The target was the protein-export chaperone SecB from Fodinicurvata.

Target sequence: MNDTTPGTTPGASPAGANPQDQQQGGREAPVTVHVQYLKDLSFESPNAPTILTNTGQSPNLDIQLNVGARPLQDRIYEVVLNLKVTAKQKTEQEERTAFMVELEYAGVVTVGQVVPDERVEQVLLIDCAAMLFPFARRAVADTTREGGFPPVLINPVDFVQLYRQRKAREAAASGDGQEGNGASTGNGENQQS

Starting binder sequence: GRIRVEVAVDSDDPDAGVSALVLRLSVDEDTPSVLDRGRIPDLAPGEREAAVLPLPDDEPSVVRVRFRQRLGDRPARLRVRIRVRRL

Predicted starting complex, target first:
């Protein structure tokens, strides 16, 4: 007798919600996400419909991801993921591009006062980026499917490592004693007052 | 506020087309609810069109765009461009 009991919900459920706390759910949140949206999308299929009939082999994927943030107001930022996916398919003698997707996926967030000023960049480029990524991944999959291809699912991303690599590149670039790319660009909104 | 979504299509095939559906979805549900929608009618190459949706400040949202393409029988380059701006 098979016992494929779903182990999805072990453990006991505590008593219901505390009535005194229902009206105040978001106090002291480090990040509040206000809106998310596909900011920009470019889809190109240079060899359709012929390439769509070549189903013998999975395409080779080249995936590039960048993360940025810009201030909108004090402690309010637009975080943007830039994703570029190029899919190439081999023929007997050459590779042909099956499709290209380039997108910007954005979220507008508030970084709560509980986060010290010196940690705001890490919260934006690590925590907020990780929150947005599943939606950007879905947008890639939806776009490739709507473009007539099997949906592409991108592997998970280590945003901590991506951040460290970015800081390492910034350190190498500033070794010549010139401007940094970090905090000074975060003050761009103050110029307009 | 509001959000403006513009769709443009370009192609070597004059018979190609693109239409789009713009959705504003709830954030906090396991299955998102559609809060608003807009349609971009079928566009021919070189055409563009926009939809404007409400974006209330006190209602967290996800804005999604889905497109549908139409191609002829011969190989052709198709490009779909979607641009979103907050108003």

All structures and binding changes described here were computed predictions, and none was measured experimentally.

## Mutant 1: L71Y

When L71Y was modeled, the complex with the target was destabilized. Leu71 lay in a binder loop and only grazed the target's Ala48. With tyrosine there, the model could not place the binder reliably, and the loss of so faint a contact did not explain why. The starting design remained the parent sequence.

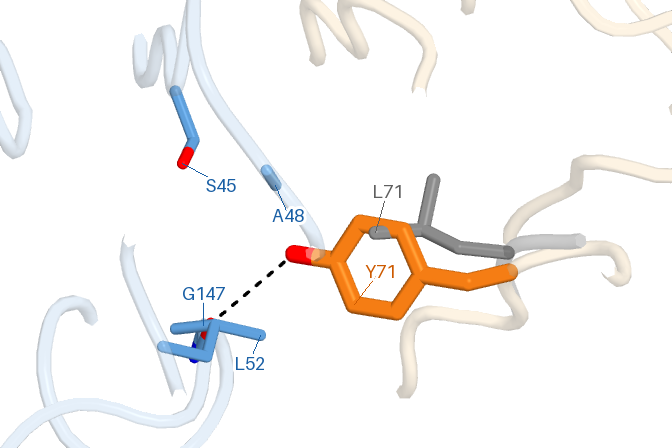
L71Y near the target's Ser45, Ala48, Leu52 and Gly147, with the old side chain in gray, the new one in orange and target residues in blue. Dashes in these pictures mark polar contacts in a single prediction; the text goes by what most predictions agree on, which may be fewer bonds.

## Mutant 2: V84T

Relative to the parent sequence, V84T was predicted to bind far better. Val84, in the binder's sixth strand, rested against the target's Tyr37, Leu38 and Lys39 and paired backbones with Lys39. Threonine kept the pairing and the packing with Tyr37 and Lys39, and formed a hydrogen bond to the Leu38 backbone. It resembles valine in shape but carries a hydroxyl, which probably satisfied a polar backbone group without disturbing the fit.

Nearby, binder Arg86 gained a hydrogen bond to the target's Tyr37 and a salt bridge with its Glu78, while also approaching the like-charged Arg70. Binder Phe67 lost touch with the target's Phe43. V84T was carried forward.

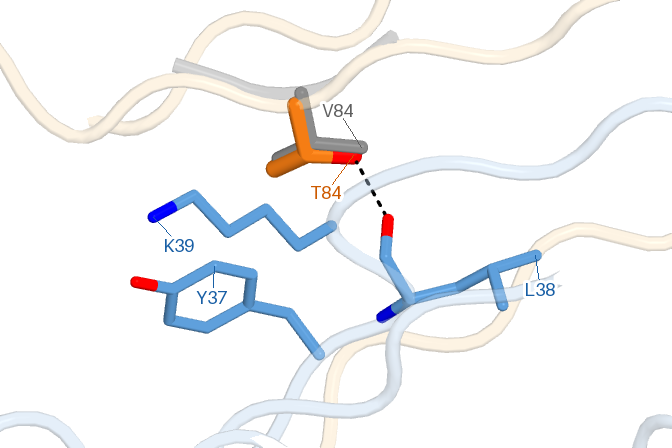
V84T with the target's Tyr37, Leu38 and Lys39.

## Mutant 3: P60L+R81Q+I82L

Our model estimated that P60L+R81Q+I82L greatly diminished binding. Binder Pro60, in a loop, had only brushed the target's Val33 and His34. In the sixth strand, Arg81 had formed a salt bridge with the target's Asp40 and leaned on Ser42, while Ile82 had contacted Leu38 and Leu41 and paired backbones with the latter. The mutant gave no dependable complex. Removing the charge or reshaping the hydrophobic contact could have been responsible, but the mutations could not be separated, and all were dropped.

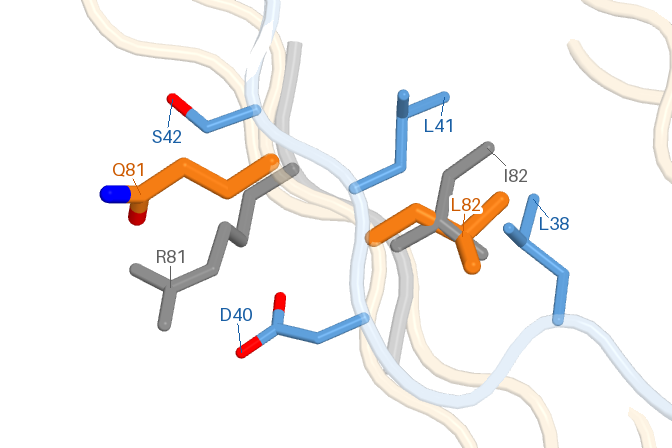
R81Q and I82L with the target's Leu38, Asp40, Leu41 and Ser42.

## Mutant 4: R68N

R68N, considered next, tended to leave predicted binding alone. Arg68, in the binder's fifth strand, was only marginally in touch with the target's Glu146, and the shorter, neutral asparagine made no lasting contact. The arginine apparently contributed little in this background. The parent sequence was kept.

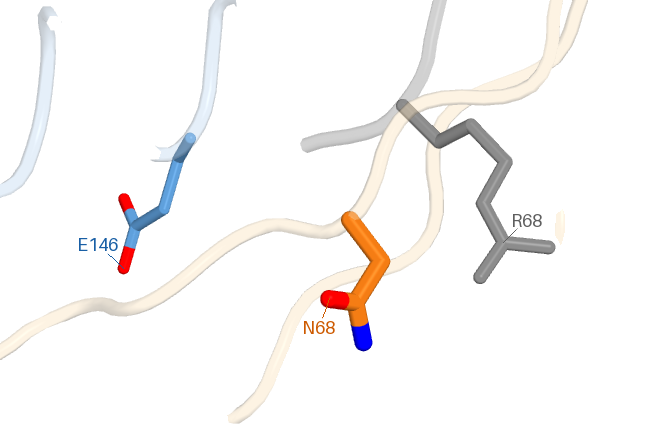
R68N with the target's Glu146.

## Mutant 5: V27L+V62I

With V27L+V62I, predicted binding improved. Binder Val27, in a loop, had no persistent contact, whereas leucine just reached the target's Val33 and Gln36. In the fifth strand, Ile62 sat against the target's Gln36 and Phe135, as valine had. Each mutation added a carbon and may have filled space at this end of the interface, though neither could be credited alone. Both entered the parent sequence.

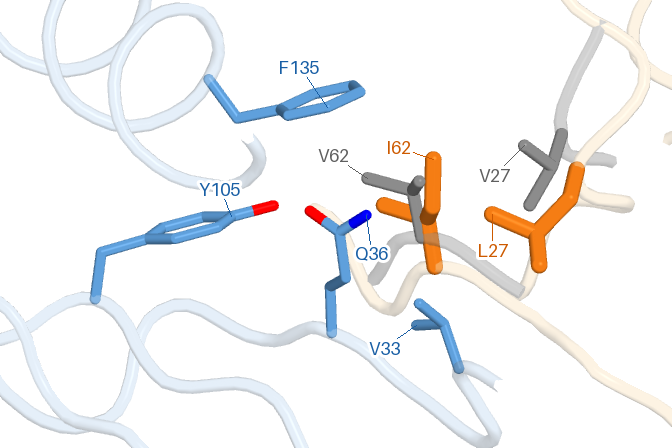
V27L and V62I with the target's Val33, Gln36, Tyr105 and Phe135.

## Mutant 6: R74A

When R74A was modeled, the stability of the complex was essentially unaffected. Arg74, in a binder loop, had skimmed the target's Pro49, and alanine made no regular contact. Elsewhere, binder Arg66 came near the target's Arg138. The long side chain at position 74 seemed dispensable, but the mutation offered no gain and was not kept.

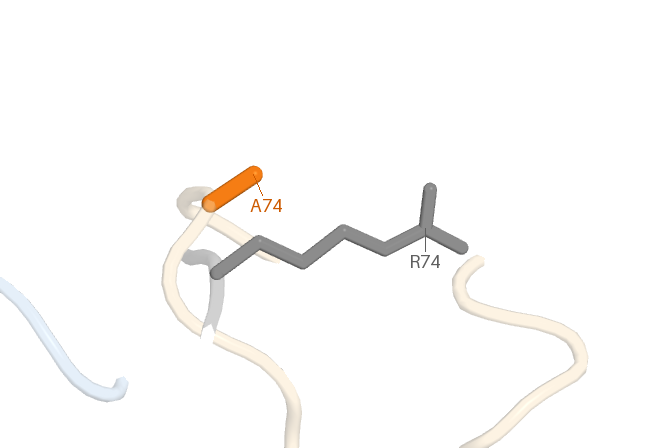
R74A, with no target residue close enough to be drawn.

## Mutant 7: R64D

Relative to the parent sequence, R64D was predicted to bind better. Arg64, in the binder's fifth strand, had placed a positive charge beside Arg138 on a target helix. Aspartate formed a salt bridge with that arginine, so the gain probably came from turning repulsion into attraction.

Binder Leu27 also settled against the target's Val33. Less favorably, binder Arg66 approached the target's Arg138, and binder Val63 and Gln69 lost their contacts with the target's Tyr37 and Gly147, respectively. R64D was carried forward.

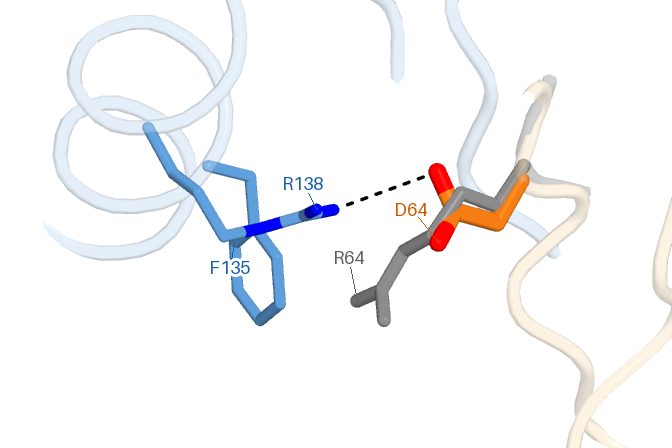
R64D with the target's Phe135 and Arg138.

## Mutant 8: I3L+T84E

Our model estimated that I3L+T84E sharply diminished binding. Ile3, in the binder's first strand, and Thr84 had both rested against the target's Tyr37, and Thr84 had hydrogen-bonded to the backbone at Leu38 and Lys39. Neither replacement held a consistent contact. Binder Leu55 and Arg77 also lost the target's Val35 and Pro46, respectively, although binder Val63 regained Tyr37. A long, charged glutamate plausibly fitted poorly where compact threonine had sat, but I3L may have contributed. Both were discarded.

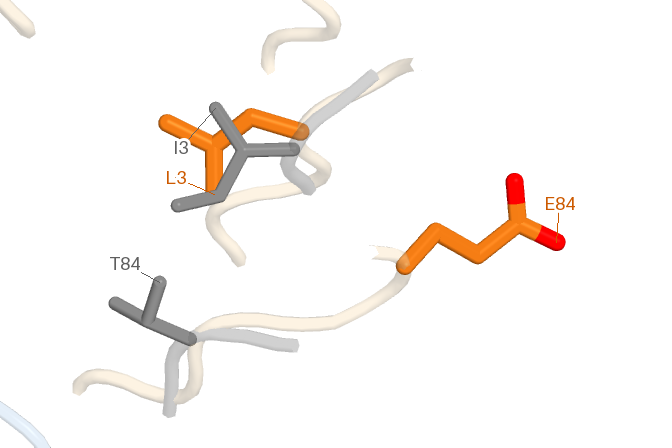
I3L and T84E, with the old binder laid onto the new pose and no target residue near enough to be drawn.

## Mutant 9: L71Y

L71Y, considered again in the updated parent sequence, tended to leave predicted binding where it was. Leu71 now had no stable contact, and tyrosine only grazed the target's Ser45 and Gly147. Binder Arg79 also came to lie against the target's Glu44. The contrast with mutant 1 suggested that the effect of this loop mutation depended on the rest of the binder. It was not adopted here.

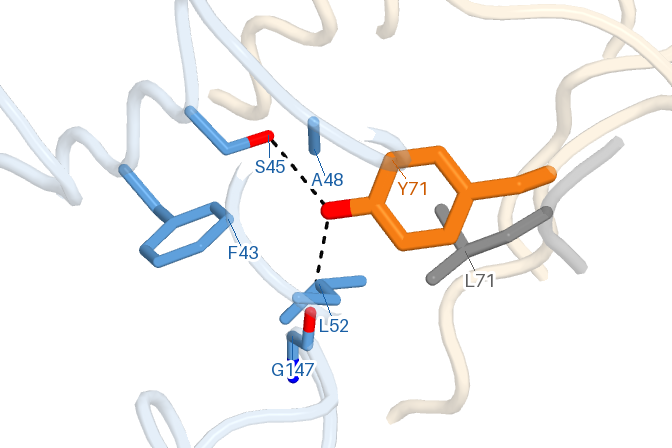
L71Y with the target's Phe43, Ser45, Ala48, Leu52 and Gly147.

## Mutant 10: F67E+R68K

With F67E+R68K, predicted binding weakened drastically. In the binder's fifth strand, Phe67 had lain against the target's Leu41 and Thr143, and Arg68 by now formed a salt bridge with its Glu146. No reliable arrangement emerged for the mutant. Lysine preserved the positive charge, whereas glutamate brought a negative one to a partly hydrophobic surface near Glu146. That made F67E the likelier cause, although it was not isolated. The parent sequence stayed.

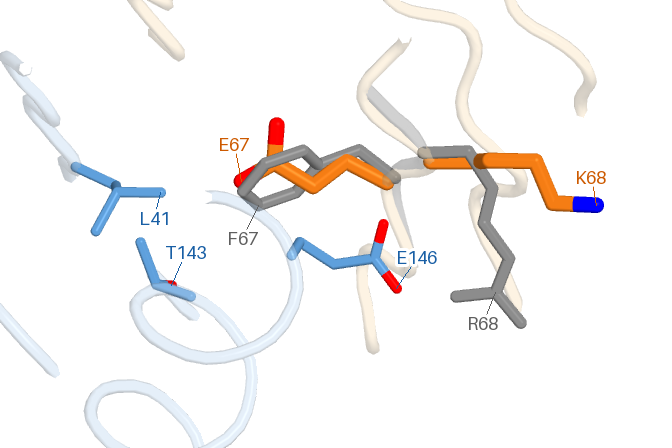
F67E and R68K laid onto the earlier design's pose, with the target's Leu41, Thr143 and Glu146.

## Mutant 11: R74E

When R74E was modeled, the complex was about as stable as before. Binder Arg74 had no firm contact, and glutamate only brushed the target's Ala48 and Pro49. Binder Gln69 gained a hydrogen bond to the backbone of the target's Glu146, and binder Pro75 met the target's Thr50, without evident benefit. As with alanine, the result suggested a peripheral position indifferent to charge. R74E was not kept.

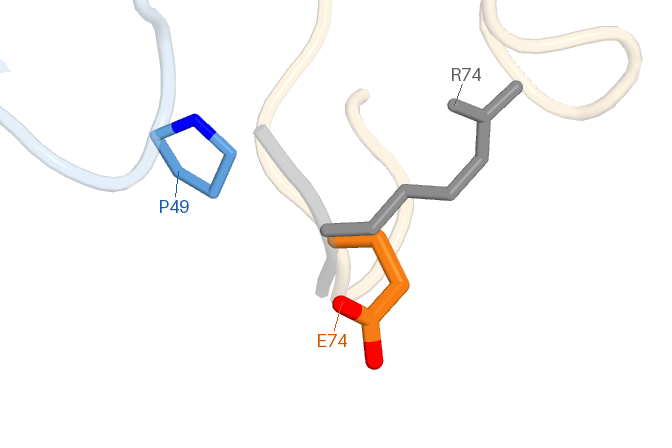
R74E with the target's Pro49.

## Mutant 12: S61H+A76E

Relative to the parent sequence, S61H+A76E was predicted to bind worse. His61, in the binder's fifth strand, retained serine's backbone hydrogen bonds to the target's His34 and Gln36 and added contact with Val35. Binder residue 76 touched the target only lightly around Ser45 and Ala48, as either alanine or glutamate. Binder Phe67 lost the target's Leu41, while binder Arg79 gained packing with Glu44 and binder Arg83 a salt bridge with Asp40. These mixed changes did not clearly explain the decline, and both mutations were dropped.

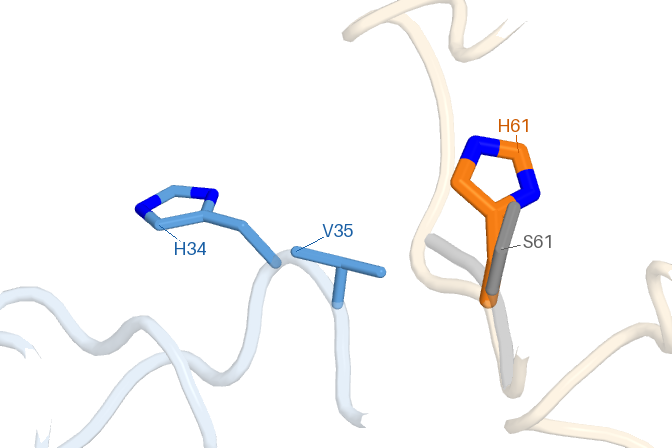
S61H with the target's His34 and Val35.

## Mutant 13: V63N+P75L

Our model estimated that V63N+P75L severely diminished binding. Val63, in the binder's fifth strand, had paired backbones with the target's Gln36, and Pro75, in a loop, had just reached the target's Pro49. The model could not settle on a placement for the mutant. Asparagine favors strands less than valine, and replacing proline can loosen a loop, so either might have disturbed the binder's shape. Neither was retained.

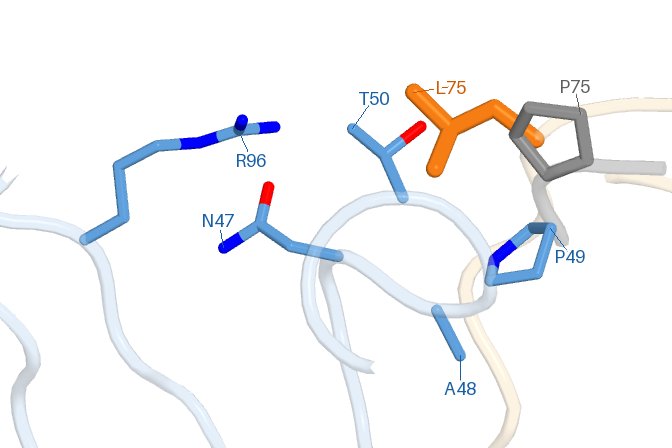
P75L with the target's Asn47, Ala48, Pro49, Thr50 and Arg96.

## Mutant 14: R81E

R81E, considered on its own, tended to worsen predicted binding. Binder Arg81 had formed a salt bridge with the target's Asp40 and both contacted and hydrogen-bonded to Ser42. Glutamate kept only faint contact with Leu41 and Ser42, and binder Phe67 lost the target's Leu41. Since the glutamine variant in mutant 3 also lacked the positive charge, attraction to Asp40 probably mattered, and glutamate may have added repulsion. Arg81 stayed in the parent sequence.

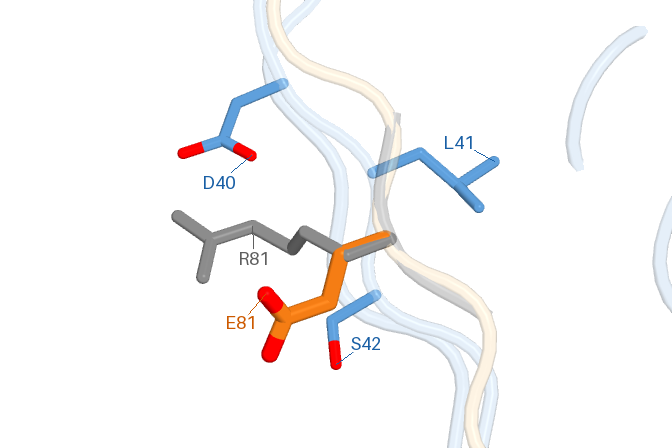
R81E with the target's Asp40, Leu41 and Ser42.

## Mutant 15: Q69I+L71Y+L78F

With Q69I+L71Y+L78F, predicted binding improved. Ile69, in the binder's fifth strand, kept glutamine's contacts with the target's Phe43 and Glu146, including the backbone hydrogen bond to Glu146. Unlike leucine, Tyr71 lay against the target's Pro49 and Gly147 and hydrogen-bonded to the Gly147 backbone. Phe78, in the sixth strand, preserved the backbone pairing with the target's Ser45 and reached Phe43.

Binder Val80 also met the target's Phe43 and binder Arg79 its Glu44, while binder Ile82 lost Leu38. A hydrophobic cluster around Phe43 may have helped seat the tyrosine, which had not improved the prediction alone, but individual contributions were unresolved. All three mutations were carried forward.

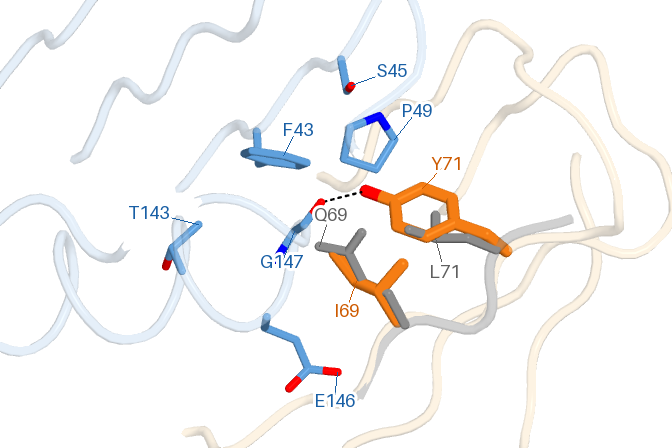
Q69I and L71Y with the target's Phe43, Ser45, Pro49, Thr143, Glu146 and Gly147.

## Mutant 16: F67R

When F67R was modeled, the stability of the complex changed little. Binder Phe67 had contacted the target's Leu41, Thr143 and Glu146, whereas arginine hydrogen-bonded to Thr143. Binder Ile62 and Arg68 lost packing with the target's Gln36 and Glu146, respectively, and binder Arg66 moved away from the like-charged Arg138. Gains and losses may have balanced, suggesting that position 67 did not require an aromatic ring. The parent sequence was kept.

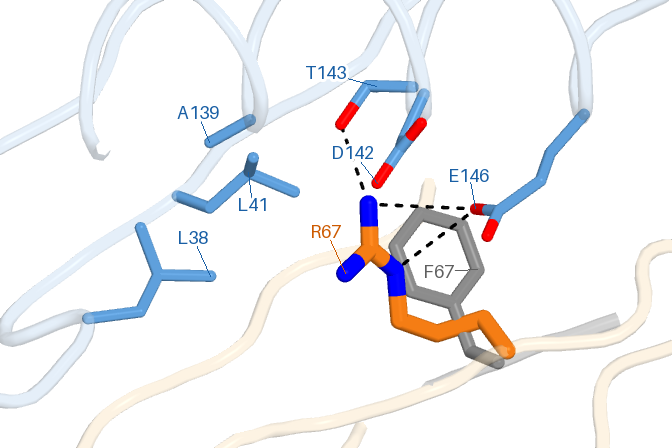
F67R with the target's Leu38, Leu41, Ala139, Asp142, Thr143 and Glu146.

## Overall best design and target preferences

The best design was mutant 15, carrying V27L+V62I+R64D+Q69I+L71Y+L78F+V84T. It was predicted to bind far better than the starting design, with a confidently modeled interface.

Final binder sequence: GRIRVEVAVDSDDPDAGVSALVLRLSLDEDTPSVLDRGRIPDLAPGEREAAVLPLPDDEPSIVDVRFRIRYGDRPARFRVRIRTRRL

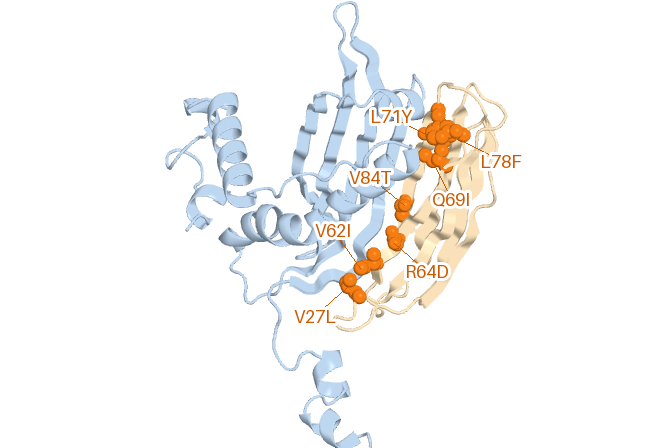
The whole final complex, with the target in pale blue, the binder in pale orange and side chains that differ from the start as orange spheres.

The predictions favored a binder that paired backbones along the target strand from His34 to Ser45, using binder positions 61, 63, 78, 80, 82 and 84. The clearest side-chain preferences at binder positions were a compact, hydroxyl-bearing threonine at 84 beside the target's Leu38 backbone, an acidic residue at 64 facing its Arg138, and arginine at 81 facing its Asp40.

Hydrophobic binder residues at 27 and 62 suited the target's Val33 and Phe135, respectively. Those at 69, 78 and 80 surrounded its Phe43, with binder Tyr71 alongside at Pro49 and Gly147. The mutations in these patches were supported only in combination. Binder position 67 accepted phenylalanine or arginine, and 74 tolerated each residue tried.

The predictions argued against a positive charge at binder position 64 or a negative one at 81. Less certainly, because the mutations came in groups, they also disfavored glutamate at 67 or 84 and asparagine in the pairing strand at 63.